Editing a Minibinder Against a TIGR02444 Family Protein

The target was a TIGR02444 family protein from Rhodobacterales.

Target sequence: MEREKFCTSVFAEMVKFYGLSGISGECLNLQHEFDADVPIFLICVLADRAGQGLSDPAFSDWIGSATEWRETVIRPLRSVRVTLKPKVADPAANALRERIKAVELEAEKLHIEALADGFLAGAGEGDLAPRYLRLLGLGEAEIARRMAPFLAADTS

Starting binder sequence: MFIIKFFEENLDDDDFDYILEKLKKLDKFLKKYLKRLKKNGSSKKRIKQIEKLIKEVKEAIKSFKKFIEEINSS

Predicted complex (target, then binder):
């Protein structure tokens, strides 16, 4: 798959891939256990499947830029949304929570768009999903176990 | 939207003052981030997206302040 075609289609492919049996559960496990950024991980999985790669420096810069947005925009919005969940019986509190959800959704879309745009940097080596898991601190045996469902998933 | 369902977490325990503080810190960060984008020559599309997000955060803050005022009036 061409790099530019990959970048323009990755959001739609991510939605499709996430809907495959067992994939969402495996992503949530990685998020809860290792604090994985699921959009980063899924773009890495999809890039590996499409034969698209990044050099080590480009990959590191890409992760760093995405992490700032996640930590300073996404997490605070999510924290507010979660804090409001027990209060939704009050219609005014529920309306506030719905407003926060809309802002968080827009911030997530900007996150994914920025991740896709960052992939237009030059080509490089593959195995991005294992490289991301290694950055999160997983050992090689666990990386192999965690990657198995994503390698086995059939989107053809 | 399905993205929110992907990343749902159960975080507990805070009052409206905590929420307001979080949103005010977010507003401050986004304004700094916007200045950085403009200085770095980011696309007009990206700048417009961030300006829209700042507006939405400001409206959320305004809504929270009004809600808190209504709760505190007796």
């Amino acid at each position: 798959m061409e790099r530019e075609k990959f970048c323009t289609s990755v959001f739609a492919e991510m939605v499709k891939f996430y809907g495959l049996s067992g994939i969402s559960g495996e992503c949530l496990n990685l998020q809860h256990e290792f604090d994985a950024d699921v959009p980063i991980f899924l773009i890495c999985v999809l890039a590996d499947r499409a034969g698209q790669g990044l050099s080590d420096p480009a990959f590191s810069d890409w992760i760093g830029s995405a992490t700032e947005w996640r930590e300073t925009v996404i997490r605070p919005l999510r924290s507010v949304r979660v804090t409001l969940k027990p209060k939704v019986a009050d219609p005014a509190a529920n309306a506030l929570r719905e407003r926060i959800k809309a802002v968080e959704l827009e911030a997530e879309k900007l996150h994914i768009e920025a991740l896709a745009d960052g992939f237009l940097a030059g080509a490089g080596e593959g195995d991005l999903a294992p490289r991301y898991l290694r950055l999160l601190g997983l050992g090689e045996a666990e990386i192999a176990r965690r990657m198995a469902p994503f390698l086995a998933a059939d989107t053809s | 939207m399905f993205i929110i369902k992907f990343f749902e977490e159960n975080l507990d325990d805070d009052d409206f003052d905590y929420i307001l503080e979080k949103l005010k810190k977010l507003d401050k960060f986004l304004k700094k981030y916007l200045k950085r984008l403009k200085k770095n020559g980011s696309s007009k599309k990206r700048i417009k997206q961030i300006e829209k997000l700042i507006k939405e955060v400001k409206e959320a803050i305004k809504s929270f302040k009004k809600f808190i005022e209504e709760i505190n009036s007796s």

All structures and outcomes described here come from computed predictions, and none was measured.

Bearing the I19A substitution, the binder was predicted to bind the target more strongly than the starting design, which served as the first template. I19, in the binder's first helix, had packed against target V80, T83 and L84, whereas alanine only grazed V80 and T83. Other binder residues gained contacts: F16 with T83, F64 with V80, and D13 with T83 through a backbone hydrogen bond. Binder M1 lost target L105. The smaller side chain may have let its neighbors settle closer to the target. This variant became the template.

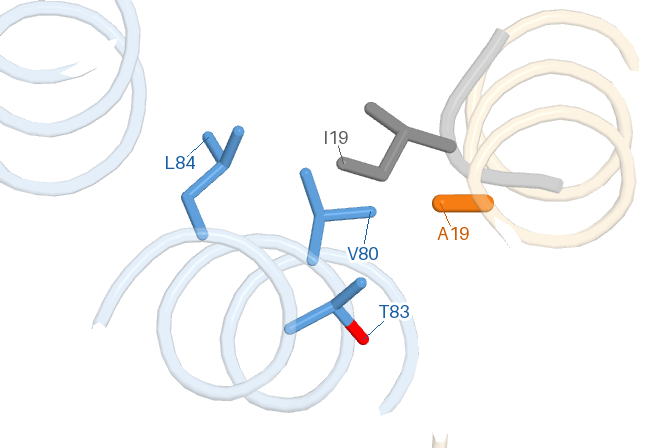
Binder edit I19A beside target V80, T83 and L84, with the old side chain in gray, the new one in orange and target residues in blue. Here and below, any dashes link polar atoms that lie close in one sampled model; the description keeps to bonds found in a majority of the models.

When the template was edited by S63Q, in the second helix, it was expected to bind about as strongly as before. Serine had made only slight contact with target L96 and R99. The longer glutamine packed on L96 and hydrogen-bonded to R99, but binder I4, F6 and D13 lost contacts elsewhere, perhaps offsetting that gain. The edit was not kept.

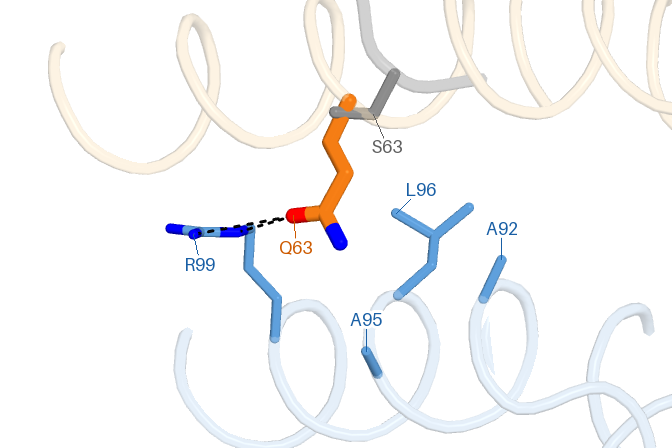
Binder edit S63Q with target A92, A95, L96 and R99.

For the pair E8Q and L30R, the prediction was greatly weakened binding relative to the template. E8, in the binder's N-terminal loop, had lightly touched target Q31, R78 and V82, and L30, in the first helix, had packed on target W69. Neither replacement held a steady contact. The binder shifted, its K22 moving from target S79 to P76 and its L23 leaving target I100. Replacing a leucine against an indole ring with a charged arginine seems the likelier cause, although the edits were not tested separately. Both were discarded.

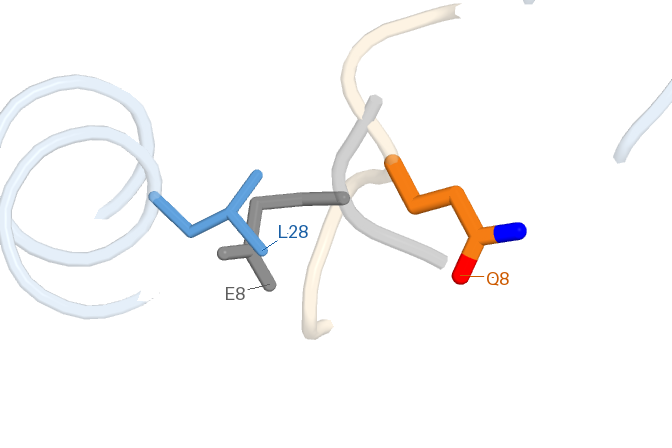
Binder edit E8Q near target L28, with the old binder laid onto the new pose.

Upon K22P and Q49N, the modelled complex with the target formed less readily. In the binder's first helix, K22 had packed against target S79 and hydrogen-bonded to it, while proline packed on target P76 instead. In the second helix, the shorter N49 kept the contact with target L110 but lost the hydrogen bond to target E113. Binder D13 also lost its backbone bond to target T83. The missing hydrogen bonds and proline's tendency to disrupt helices could each have contributed. The template was retained.

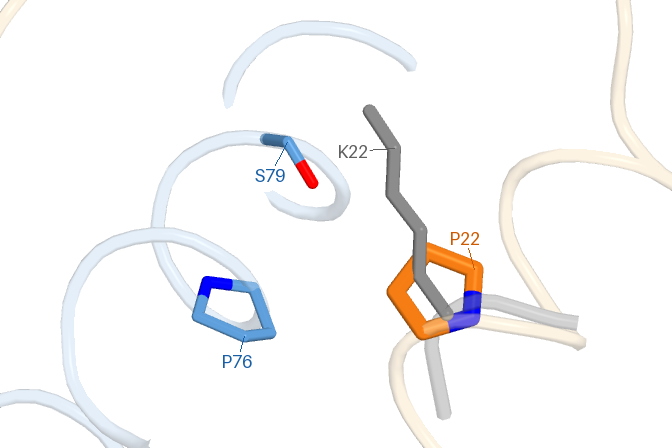
Binder edit K22P with target P76 and S79.

In the case of E59Q, predicted binding was essentially unaffected. Glutamate and glutamine at this position in the binder's second helix both merely brushed target R99. Opposite charges can attract, but this pair apparently sat too loosely for the negative charge to matter. The edit was not carried forward.

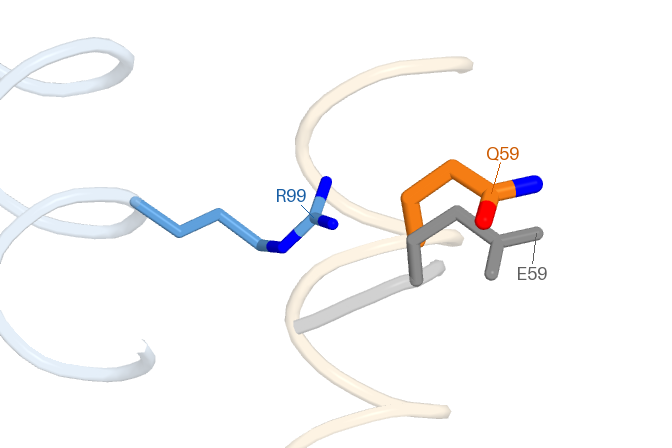
Binder edit E59Q near target R99.

Bearing D13E and F64S, the binder was predicted to bind less strongly. F64, in the second helix, had covered a hydrophobic patch of target V80, L84 and L96, of which the small, polar serine barely reached L96. In the loop, E13 lacked the backbone hydrogen bond that D13 had made to target T83. The pose shifted, and new contacts, including binder F16 with target A93, did not compensate. Uncovering the patch was a plausible cause, though the paired edits left this unproven. Neither was kept.

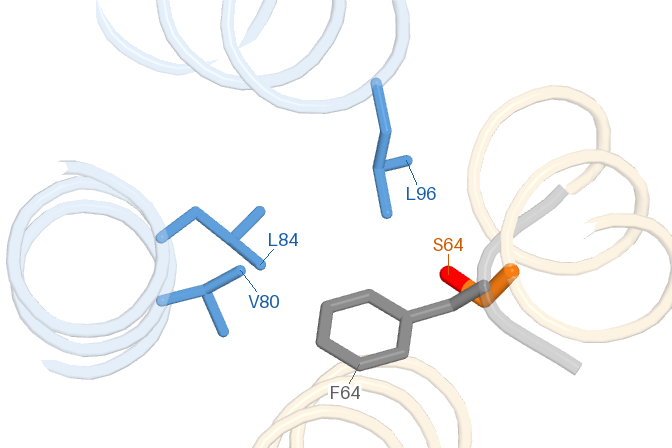
Binder edit F64S with target V80, L84 and L96.

When the template was edited by F6S and L26V, it was expected to bind more strongly. F6, in the binder's loop, had packed on target Y18, V38 and P39, while serine only skimmed target Q31 and R78. In the first helix, L26 had packed on target V73 and L77, and valine kept V73 but exchanged L77 for P76. Binder E8 gained a salt bridge with target K85. A more compact residue may have seated the helix better, or removing the ring may have let the loop rearrange, so neither edit could be credited alone. Both entered the template.

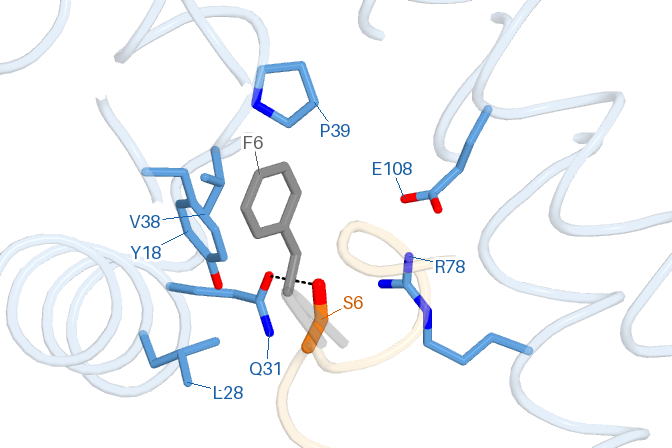
Binder edit F6S with target Y18, L28, Q31, V38, P39, R78 and E108.

For L11G with F67Y, the prediction was binding about equal to that of the new template. Loop residue L11 had packed on target S79, whereas glycine made only a faint contact with target V82. At binder position 67, in the second helix, tyrosine packed on target A92, A93 and L96 just as phenylalanine had. The ring thus appeared to do the same work with a hydroxyl attached. The template stayed as it was.

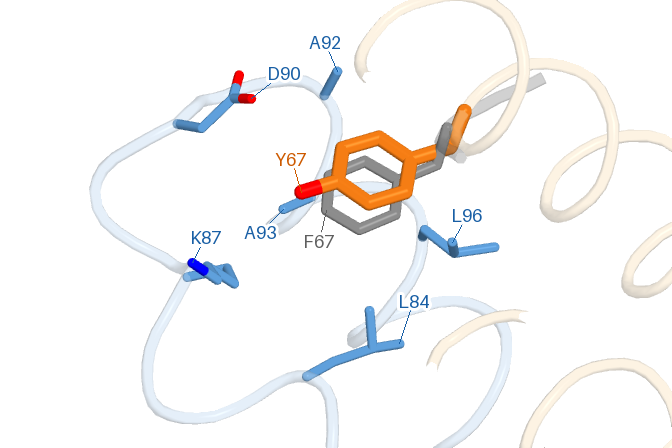
Binder edit F67Y with target L84, K87, D90, A92, A93 and L96.

Upon F2H and D13R, the modelled complex formed about as readily. Binder F2 had packed on target V15 and Y18, and binder D13 on target T83 and P86. Neither new loop residue made steady contact, and the salt bridge from binder R46 to target D117 also disappeared. These losses had no clear cost, suggesting that the interface depended little on them. The edits were set aside.

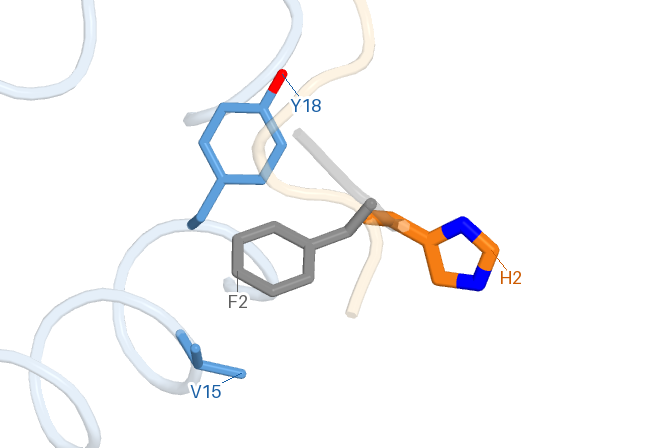
Binder edit F2H with target V15 and Y18.

As for D13V, predicted binding was again little changed. Valine only grazed target T83 and P86, against which the binder's aspartate had packed. Neither the negative charge nor close packing seemed necessary at this loop position, and a hydrophobic replacement offered no advantage. D13 was retained.

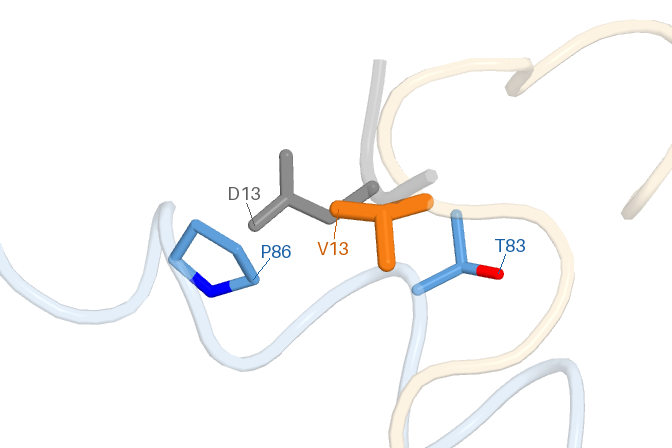
Binder edit D13V with target T83 and P86.

Bearing F16Y, the binder was predicted to bind with about the same strength. In the first helix, F16 had packed on target T83, L84 and K87, and tyrosine kept T83 and K87 but lost L84. Binder I4 also lost target L105, and binder R46 its salt bridge to target D117. The aromatic ring probably preserved enough of the local packing. The edit was not adopted.

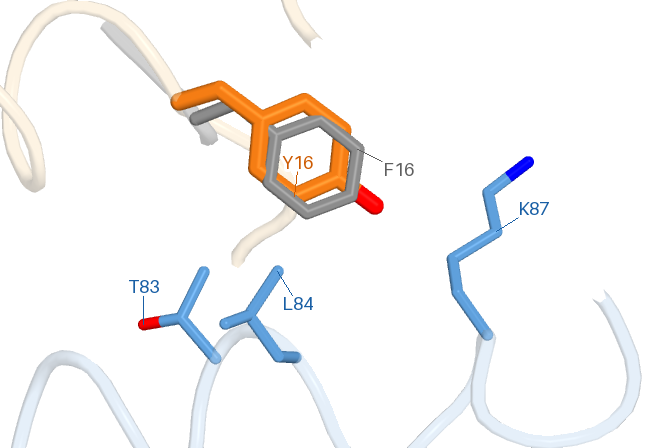
Binder edit F16Y with target T83, L84 and K87.

With the edit E9Q, the binder was expected to bind about as strongly as the template. This loop glutamate had lain in slight contact with target R75 and V82, and glutamine brushed only V82. With no salt bridge to break, removing the charge apparently cost little. E9 stayed.

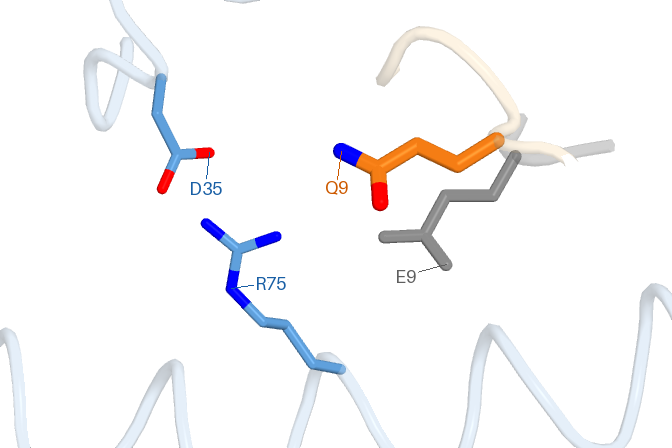
Binder edit E9Q near target D35 and R75.

For F2M, the prediction was binding essentially unchanged from the template. Methionine, although hydrophobic, found no steady contact to replace the packing of binder F2 on target V15 and Y18. The salt bridge between binder R46 and target D117 was lost once more. As with histidine, the result suggested that this end of the loop contributed little. The edit was dropped.

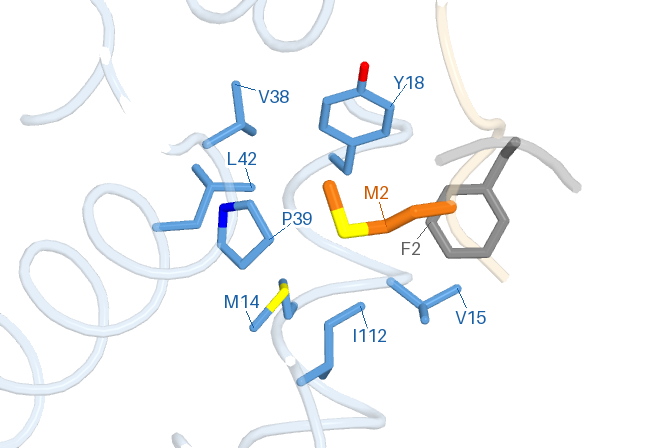
Binder edit F2M with target M14, V15, Y18, V38, P39, L42 and I112.

Upon V26Y, the complex was predicted to form far less readily. Binder V26 had packed against target V73 and P76, but the tyrosine variant could not be placed on the target with confidence, so its contacts could not be described. Since both leucine and valine had been accommodated, the large, rigid ring probably exceeded the space between the binder's first helix and the target. V26 was retained.

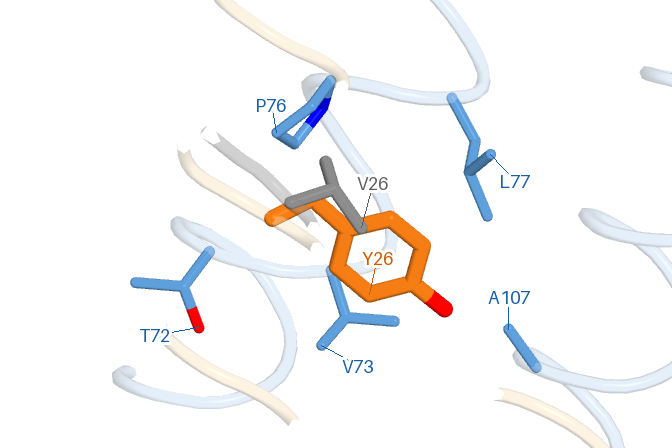
Binder edit V26Y with target T72, V73, P76, L77 and A107.

In the case of I4Q, predicted binding was about the same. Binder I4 had packed on target E104 and L105, while the polar glutamine only touched target R78 lightly. Losing this hydrophobic contact without a clear penalty again suggested a minor role for the start of the loop. The template was left unchanged.

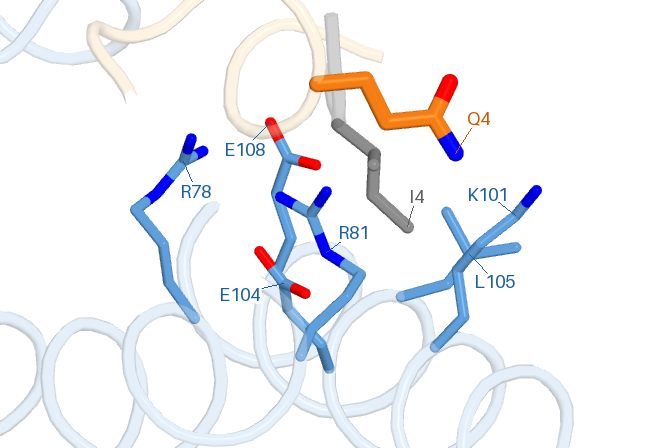
Binder edit I4Q with target R78, R81, K101, E104, L105 and E108.

Bearing D13Y, the binder was predicted to bind with roughly unchanged strength. Tyrosine gave up the aspartate's packing on target T83 and P86 and made no steady contact of its own. Binder I4 moved from target L105 to target Y18 and V38, consistent with a loop that could lie in several ways. The edit was not kept.

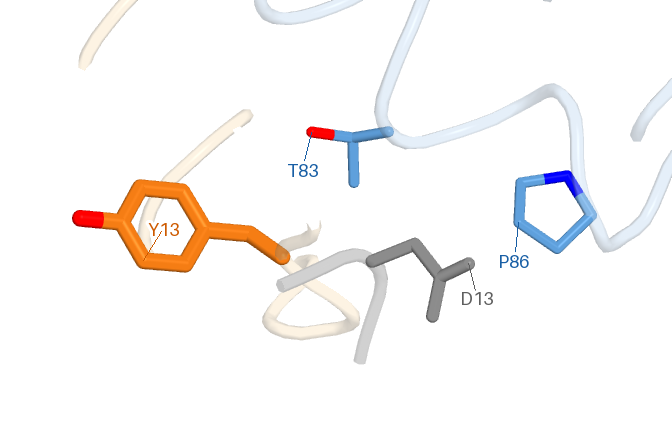
Binder edit D13Y with target T83 and P86.

When the template was edited by L11M and V57L, it was expected to bind about as strongly. Methionine lost the packing of binder L11 on target S79, and binder I4 left target L105. In the second helix, V57 had grazed target V103, and leucine reached target L77 as well, but both contacts were light. The added bulk apparently produced no useful packing, and neither edit was adopted.

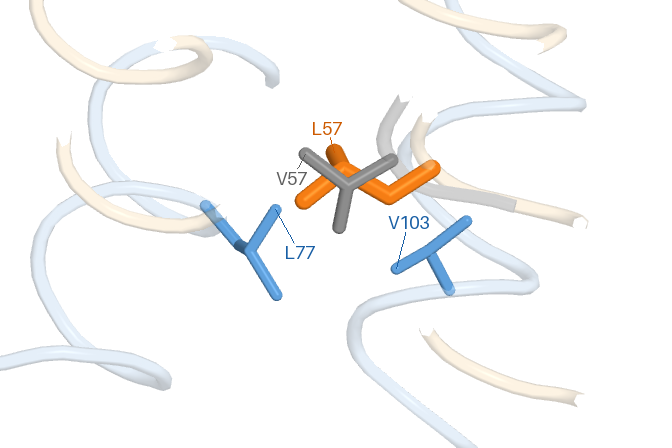
Binder edit V57L with target L77 and V103.

The best design overall carried F6S, I19A and L26V. It was predicted to bind far more strongly than the starting design, with a confidently modelled interface.

Its sequence was: MFIIKSFEENLDDDDFDYALEKLKKVDKFLKKYLKRLKKNGSSKKRIKQIEKLIKEVKEAIKSFKKFIEEINSS

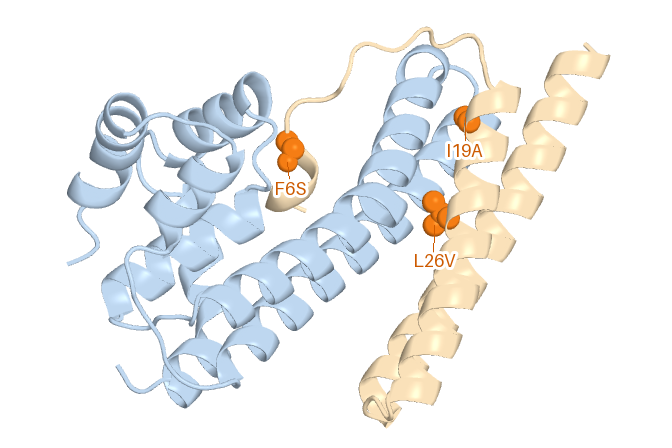
The whole final complex, with the target in pale blue, the binder in pale orange and side chains that differ from the start as orange spheres.

The predictions favored a binder whose two helices laid well-fitted hydrophobic side chains against the target's helices. Compact residues suited the first helix at two places: alanine at 19, facing target V80 and T83, and valine at 26, facing target V73 and P76, though valine's benefit was never separated from that of F6S. Larger hydrophobic residues appeared to suit position 30, against target W69, and position 64, against target V80, L84 and L96. Either phenylalanine or tyrosine served at 16 and 67. Binder L23, F29, Y33, I50 and L53 completed the main packing but were never edited.

Among polar contacts, the predictions favored keeping binder K22 and Q49, which hydrogen-bonded to target S79 and E113, although the two were only changed together. Binder positions 2, 4, 9, 11 and 13 in the loop, and 57, 59 and 63 in the second helix, tolerated substitution without evident gain. The clearest thing to avoid was a bulky ring at 26. On the less direct evidence of paired edits, the predictions also disfavored a charge at 30, a small polar residue at 64 and proline within the first helix.